Q: The target is adenosylcobinamide kinase from Veillonellaceae.

Target sequence: MGTLIVVTGGSRSGKSEFAENLARQRSKKTVYIATAVADDEEMKARVARHQKRRPKGWQTVEAACDLPNVTAQAACKYETVLIDSLTTYAASFLYAHRHDESQDTENAALQEMHSLAKAVKTNGATVIIVTDEVGSGIVPDNAVSRAFRDVLGSMNSVLAAEADRVYLSVAGLTVDLKKISVRAEEEI

Starting nanobody, numbered sequentially like the target: QVQLVESGGGLVQAGGSLRLSCAASGLTSDAFFMGWFRQAPGKEREFVAAIILRVFEEYADSVKGRFTISRDNSKNTQYLQMNSLKPEDTAVYYCAADNNESSLGSESAEYWGQGTQVTVSS

Every structure and binding outcome discussed here is computed, not measured.

What does S29W/I52L/F56M do to the nanobody?

A: It is predicted to diminish binding sharply. Originally, S29 in CDR1 and I52 in CDR2 only graze the target, while F56 in CDR2 nestles among target L94, Y95, R98 and V144. The variant has no reliable pose. Flexible methionine may fill that site less well than a flat ring, but any of the mutations could be responsible.

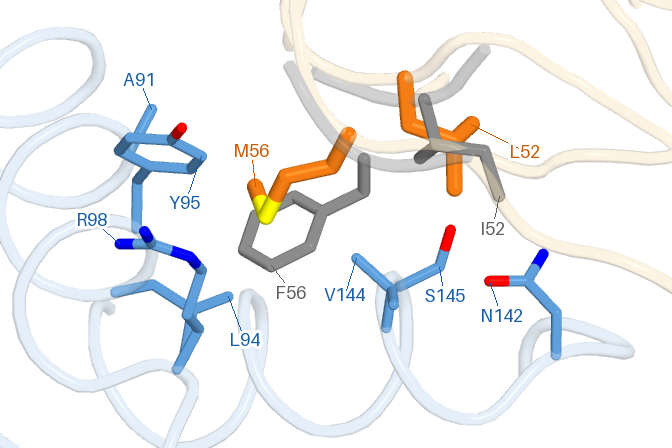
F56M and I52L near target Y95 and V144, with old side chains gray, new ones orange and target residues blue. Dashes in these pictures mark polar contacts in a single prediction; the text follows the consensus of the predictions, so the two can differ.

Q: And D30E/I52L/F56Y?

A: This is also predicted to diminish binding greatly. Binder D30 in CDR1 had a salt bridge to target R49. Glutamate keeps the charge and tyrosine keeps the ring at 56, yet the variant cannot be placed with confidence, so its contacts offer no explanation.

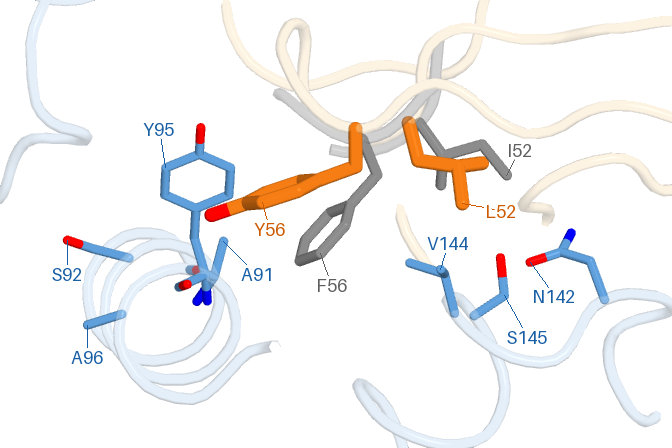
F56Y and I52L, overlaid on the earlier pose, near target Y95 and V144.

Q: What about S29D/L53K?

A: Predicted binding is much diminished, and the starting design stays. L53 in CDR2 lay against target A91 and F148, and the variant finds no dependable pose. Burying lysine's charge on that hydrophobic patch is plausibly costly, though S29D may contribute.

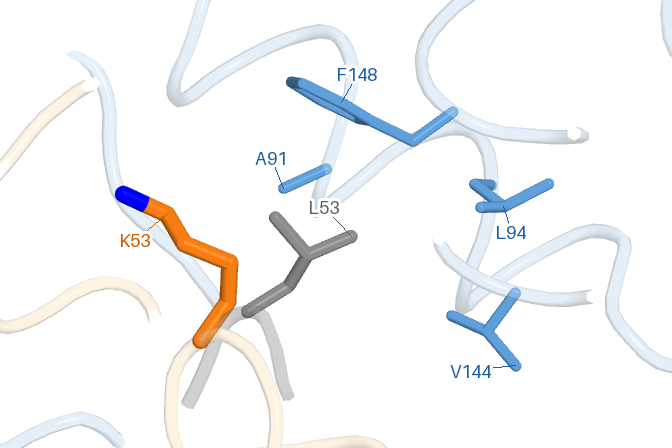
L53K, overlaid on the earlier pose, near target A91 and F148.

Q: How does V55L/G105Y fare?

A: It is predicted to boost binding and becomes the best design so far. In CDR2, valine 55 touched target V37 and Y95, whereas leucine meets A91 and Y95. In CDR3, glycine 105 hardly reached target D141, but tyrosine rests against it and makes a backbone hydrogen bond.

The pose shifts, bringing binder F32 onto target F148 and separating binder E101 from the like-charged target D132. Either larger side chain could help by covering more surface.

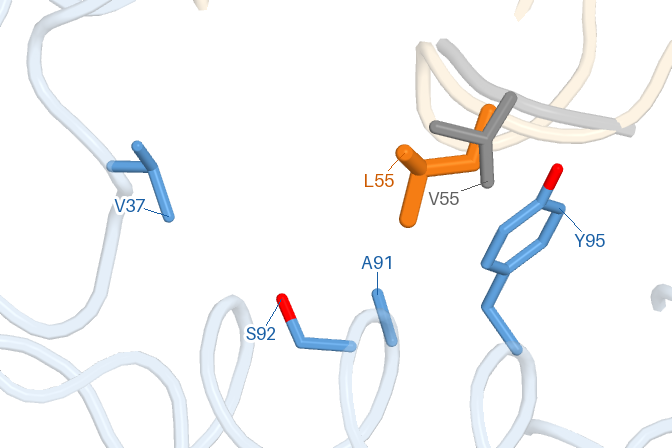
V55L among target V37, A91, S92 and Y95.

Q: What happens with L53F/F56M on that design?

A: The pair is predicted to diminish binding severely. Binder L53 was touching target F148, and binder F56 lay against target L94, Y95 and V144. Both replacements are hydrophobic, yet no trustworthy pose emerges, which suggests shape matters as well as greasiness.

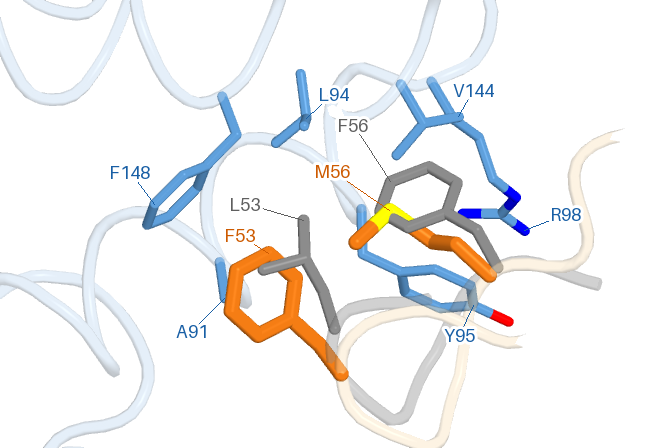
F56M and L53F near target L94, Y95, V144 and F148.

Q: What does T28D/L53Y/L55Y do?

A: It is predicted to boost binding, and all three mutations carry forward. Where leucine 53 met only target F148, tyrosine covers V144, S145 and F148 and hydrogen bonds to S145. Tyrosine 55 keeps leucine's contacts with target A91 and Y95, adds V37 and S92, and hydrogen bonds to S92 and the V37 backbone. Position 28 in CDR1 stays peripheral, trading a brush with target R12 for slight contact with target R49 and R53.

As the pose shifts, binder R54 also hydrogen bonds to the target V37 backbone. Tyrosine seems suited to these mixed surfaces, offering a ring for nonpolar atoms and a hydroxyl for the serines, though no single mutation can take the credit.

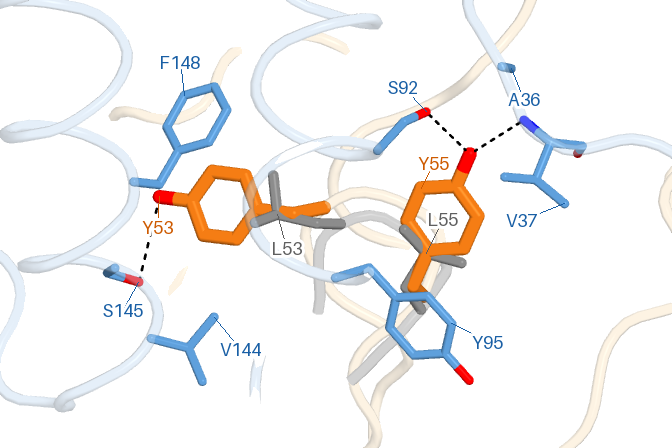
L55Y and L53Y near target V37, S92, Y95, S145 and F148.

Q: And F56I/E58N?

A: A steep fall: it is predicted to diminish binding, and the pose becomes uncertain. Binder E58 in CDR2 only skimmed target V144, while F56 sat against L94, Y95 and V144. That makes branched isoleucine in place of the ring the likelier cause.

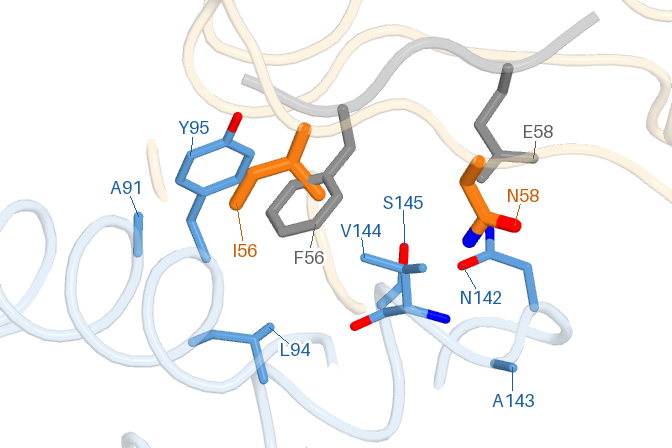
F56I and E58N near target L94, Y95, N142 and V144.

Q: What about E101P/S106T in CDR3?

A: These are predicted to boost binding, giving a new best design so far. Binder E101 sat near target D132, one negative charge beside another. Proline removes that pairing and fits against target T87, D132 and F148. Serine 106 had no lasting contact, but threonine hydrogen bonds to target D141. Nearby, binder L104 gains target I138.

Relief of repulsion, a stiffer loop and the new hydrogen bond could each contribute.

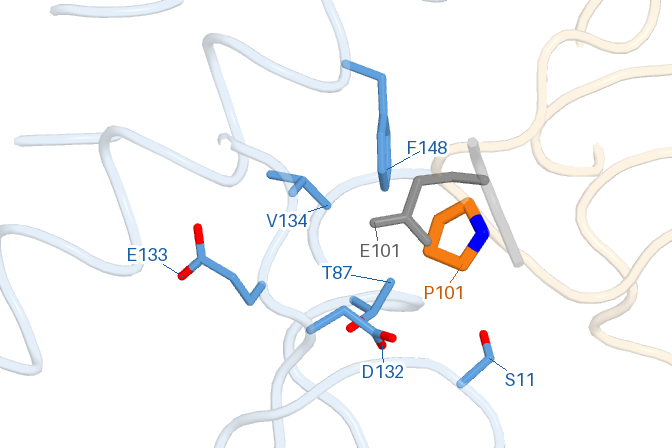
E101P near target T87, D132 and F148.

Q: How does D28T/Y55L compare?

A: It is predicted to diminish binding markedly. Threonine 28 loses aspartate's faint contact with target R49. Leucine 55 still touches target V37 and Y95, but gives up A91, S92 and the S92 hydrogen bond. The pose moves, and hydrogen bonds from binder Y53 to target S145 and binder R54 to the target V37 backbone disappear. Y55 may therefore help hold its neighbors in place.

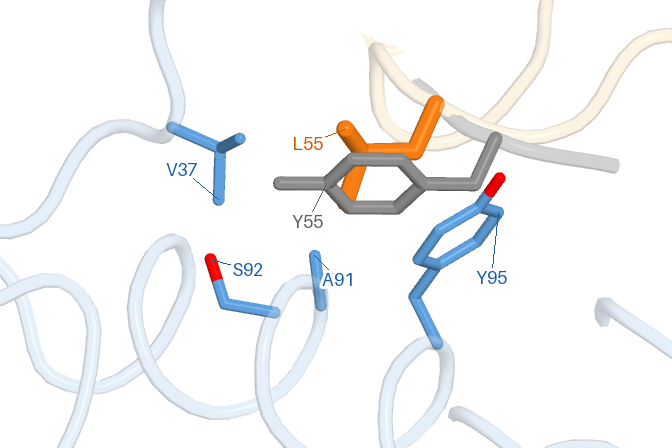
Y55L among target V37, A91, S92 and Y95.

Q: What of Y53F/F56L?

A: Binding is predicted to be greatly diminished, with no settled pose. Phenylalanine 53 lacks the hydroxyl that suited target S145, and leucine 56 lacks the ring that lay among target L94, Y95, R98 and V144. Either loss could matter.

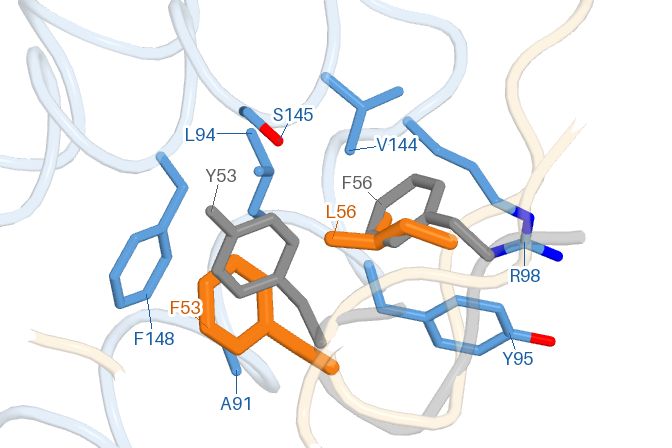
F56L and Y53F near target Y95, V144, S145 and F148.

Q: And F56L/S102G/Y111H?

A: This too is predicted to diminish binding heavily, leaving the pose undefined. In CDR3, S102 only brushed target E133 and V134, while Y111 hydrogen bonded to target R12. The drop occurs with binder Y53 intact, adding to the suspicion on F56L, although shorter histidine might also miss R12.

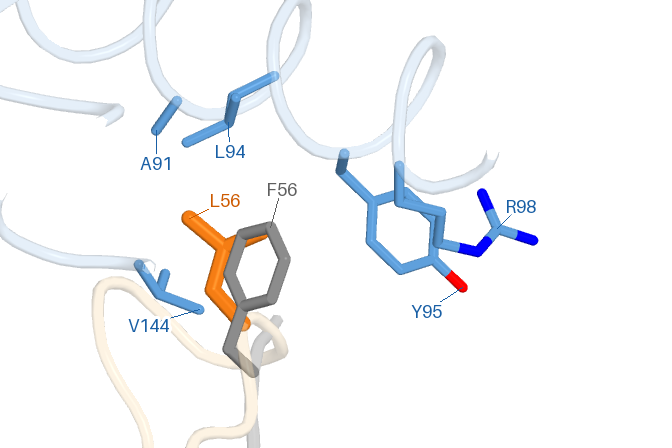
F56L among target L94, Y95, R98 and V144.

Q: What does D30P/N100L/S102D do?

A: It is predicted to diminish binding, though less drastically. Binder position 30 swaps light contact with target R46 and T88 for light contact with E42. Leucine 100 in CDR3 touches target S11 as asparagine did, and position 102 moves from grazing target E133 and V134 to grazing S11.

These small changes explain little. Binder R54 loses its salt bridge to target E42, a possible cause, though it also escapes the like-charged target R46.

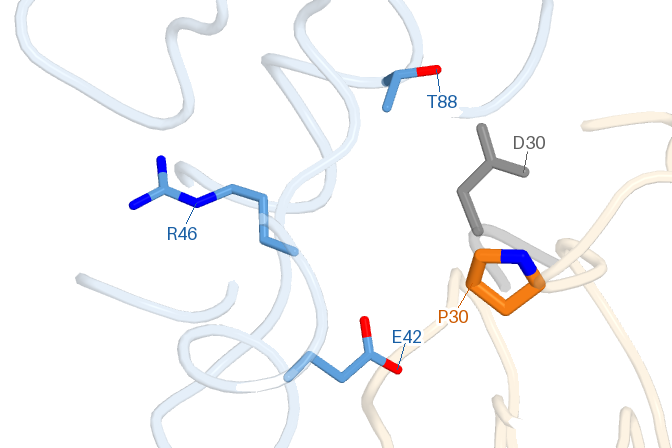
D30P near target E42, R46 and T88.

Q: How about D30F/Y55N?

A: Predicted binding is diminished. Phenylalanine 30 gains a contact with target A36, where aspartate only skirted R46 and T88. Asparagine 55, however, keeps just target Y95 from tyrosine's contacts, and binder Y53 loses its hydrogen bond to target S145. A small polar side chain apparently cannot span the site as tyrosine does.

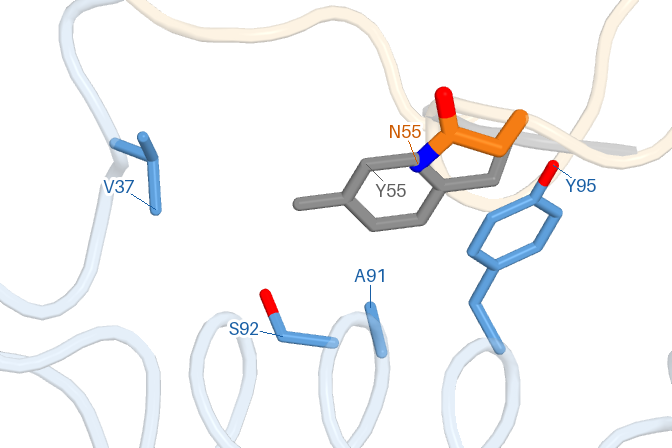
Y55N among target V37, A91, S92 and Y95.

Q: What happens with D28T/Y53L/Y55V?

A: Restoring these starting residues is predicted to diminish binding by a wide margin. Threonine 28 makes no steady contact, leucine 53 retains only target F148, and valine 55 retains only target V37 and Y95. Both serine hydrogen bonds vanish, and binder R54 loses its bonds to target V37 and E42. The improved CDR3 does not appear to compensate.

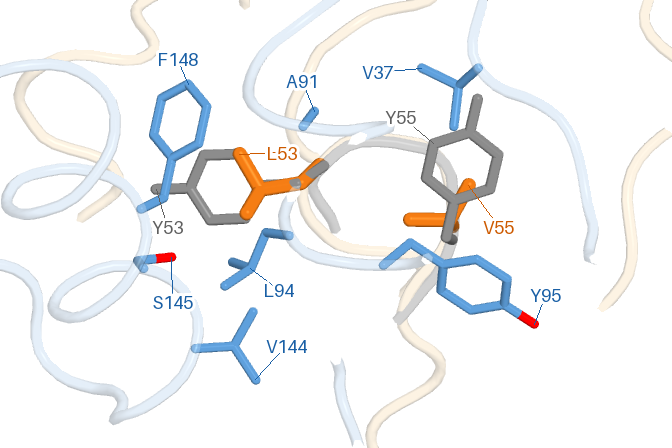
Y55V and Y53L near target V37, Y95, S145 and F148.

Q: And Y55D/F56L?

A: It is predicted to diminish binding strongly, with no credible pose. Two adjacent rings that shared target Y95 are removed together, and aspartate brings a charge to the largely nonpolar surface around target V37 and A91, probably a poor match.

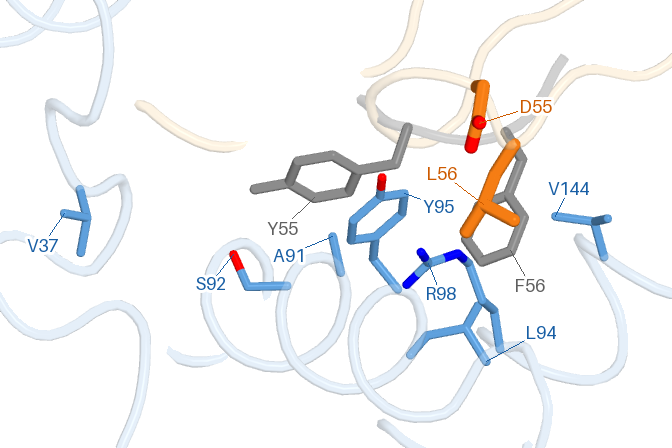
F56L and Y55D near target V37, S92, Y95 and V144.

Q: Which design is best overall?

A: The one reached with E101P/S106T. It carries T28D/L53Y/V55Y/E101P/G105Y/S106T relative to the start, is predicted to boost binding greatly, and has a confidently modelled interface.

Final sequence: QVQLVESGGGLVQAGGSLRLSCAASGLDSDAFFMGWFRQAPGKEREFVAAIIYRYFEEYADSVKGRFTISRDNSKNTQYLQMNSLKPEDTAVYYCAADNNPSSLYTESAEYWGQGTQVTVSS

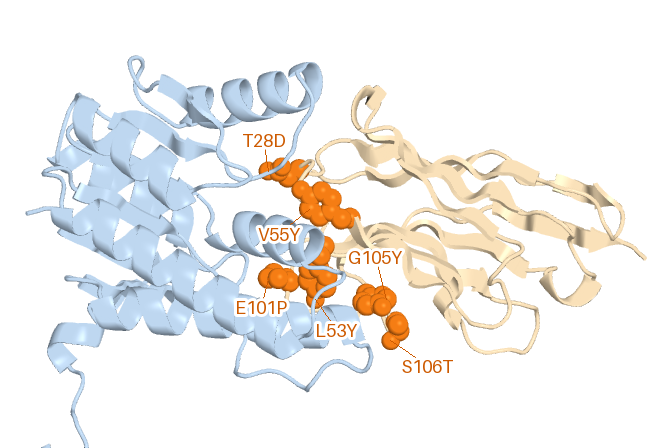
The final complex, with the target pale blue, the binder pale orange and side chains that differ from the start as orange spheres.

Q: What does this target want from a binder?

A: The predictions favor an aromatic CDR2 on the target's helical surface: tyrosine at 53 for V144, S145 and F148, tyrosine at 55 for V37, A91, S92 and Y95, and phenylalanine at 56 for L94, Y95, R98 and V144. Between the tyrosines, binder R54 supplies a positive charge for target E42 and a hydrogen bond to the V37 backbone.

In CDR3, they favor compact, uncharged proline at 101 beside target D132, a hydrophobic L104 for target I138 and P140, and hydrogen bonding from Y105 and T106 to target N142 and D141. Binder E110 and Y111 engage target R12 through a salt bridge and a hydrogen bond.

The predictions argue against charges at binder 53 or 55, smaller side chains in place of either tyrosine, and an acid at 101. Every variant replacing F56, even with tyrosine, loses a reliable pose. Mutations always come in groups here, so these preferences are inferences, with keeping F56 and Y55 the most consistently supported.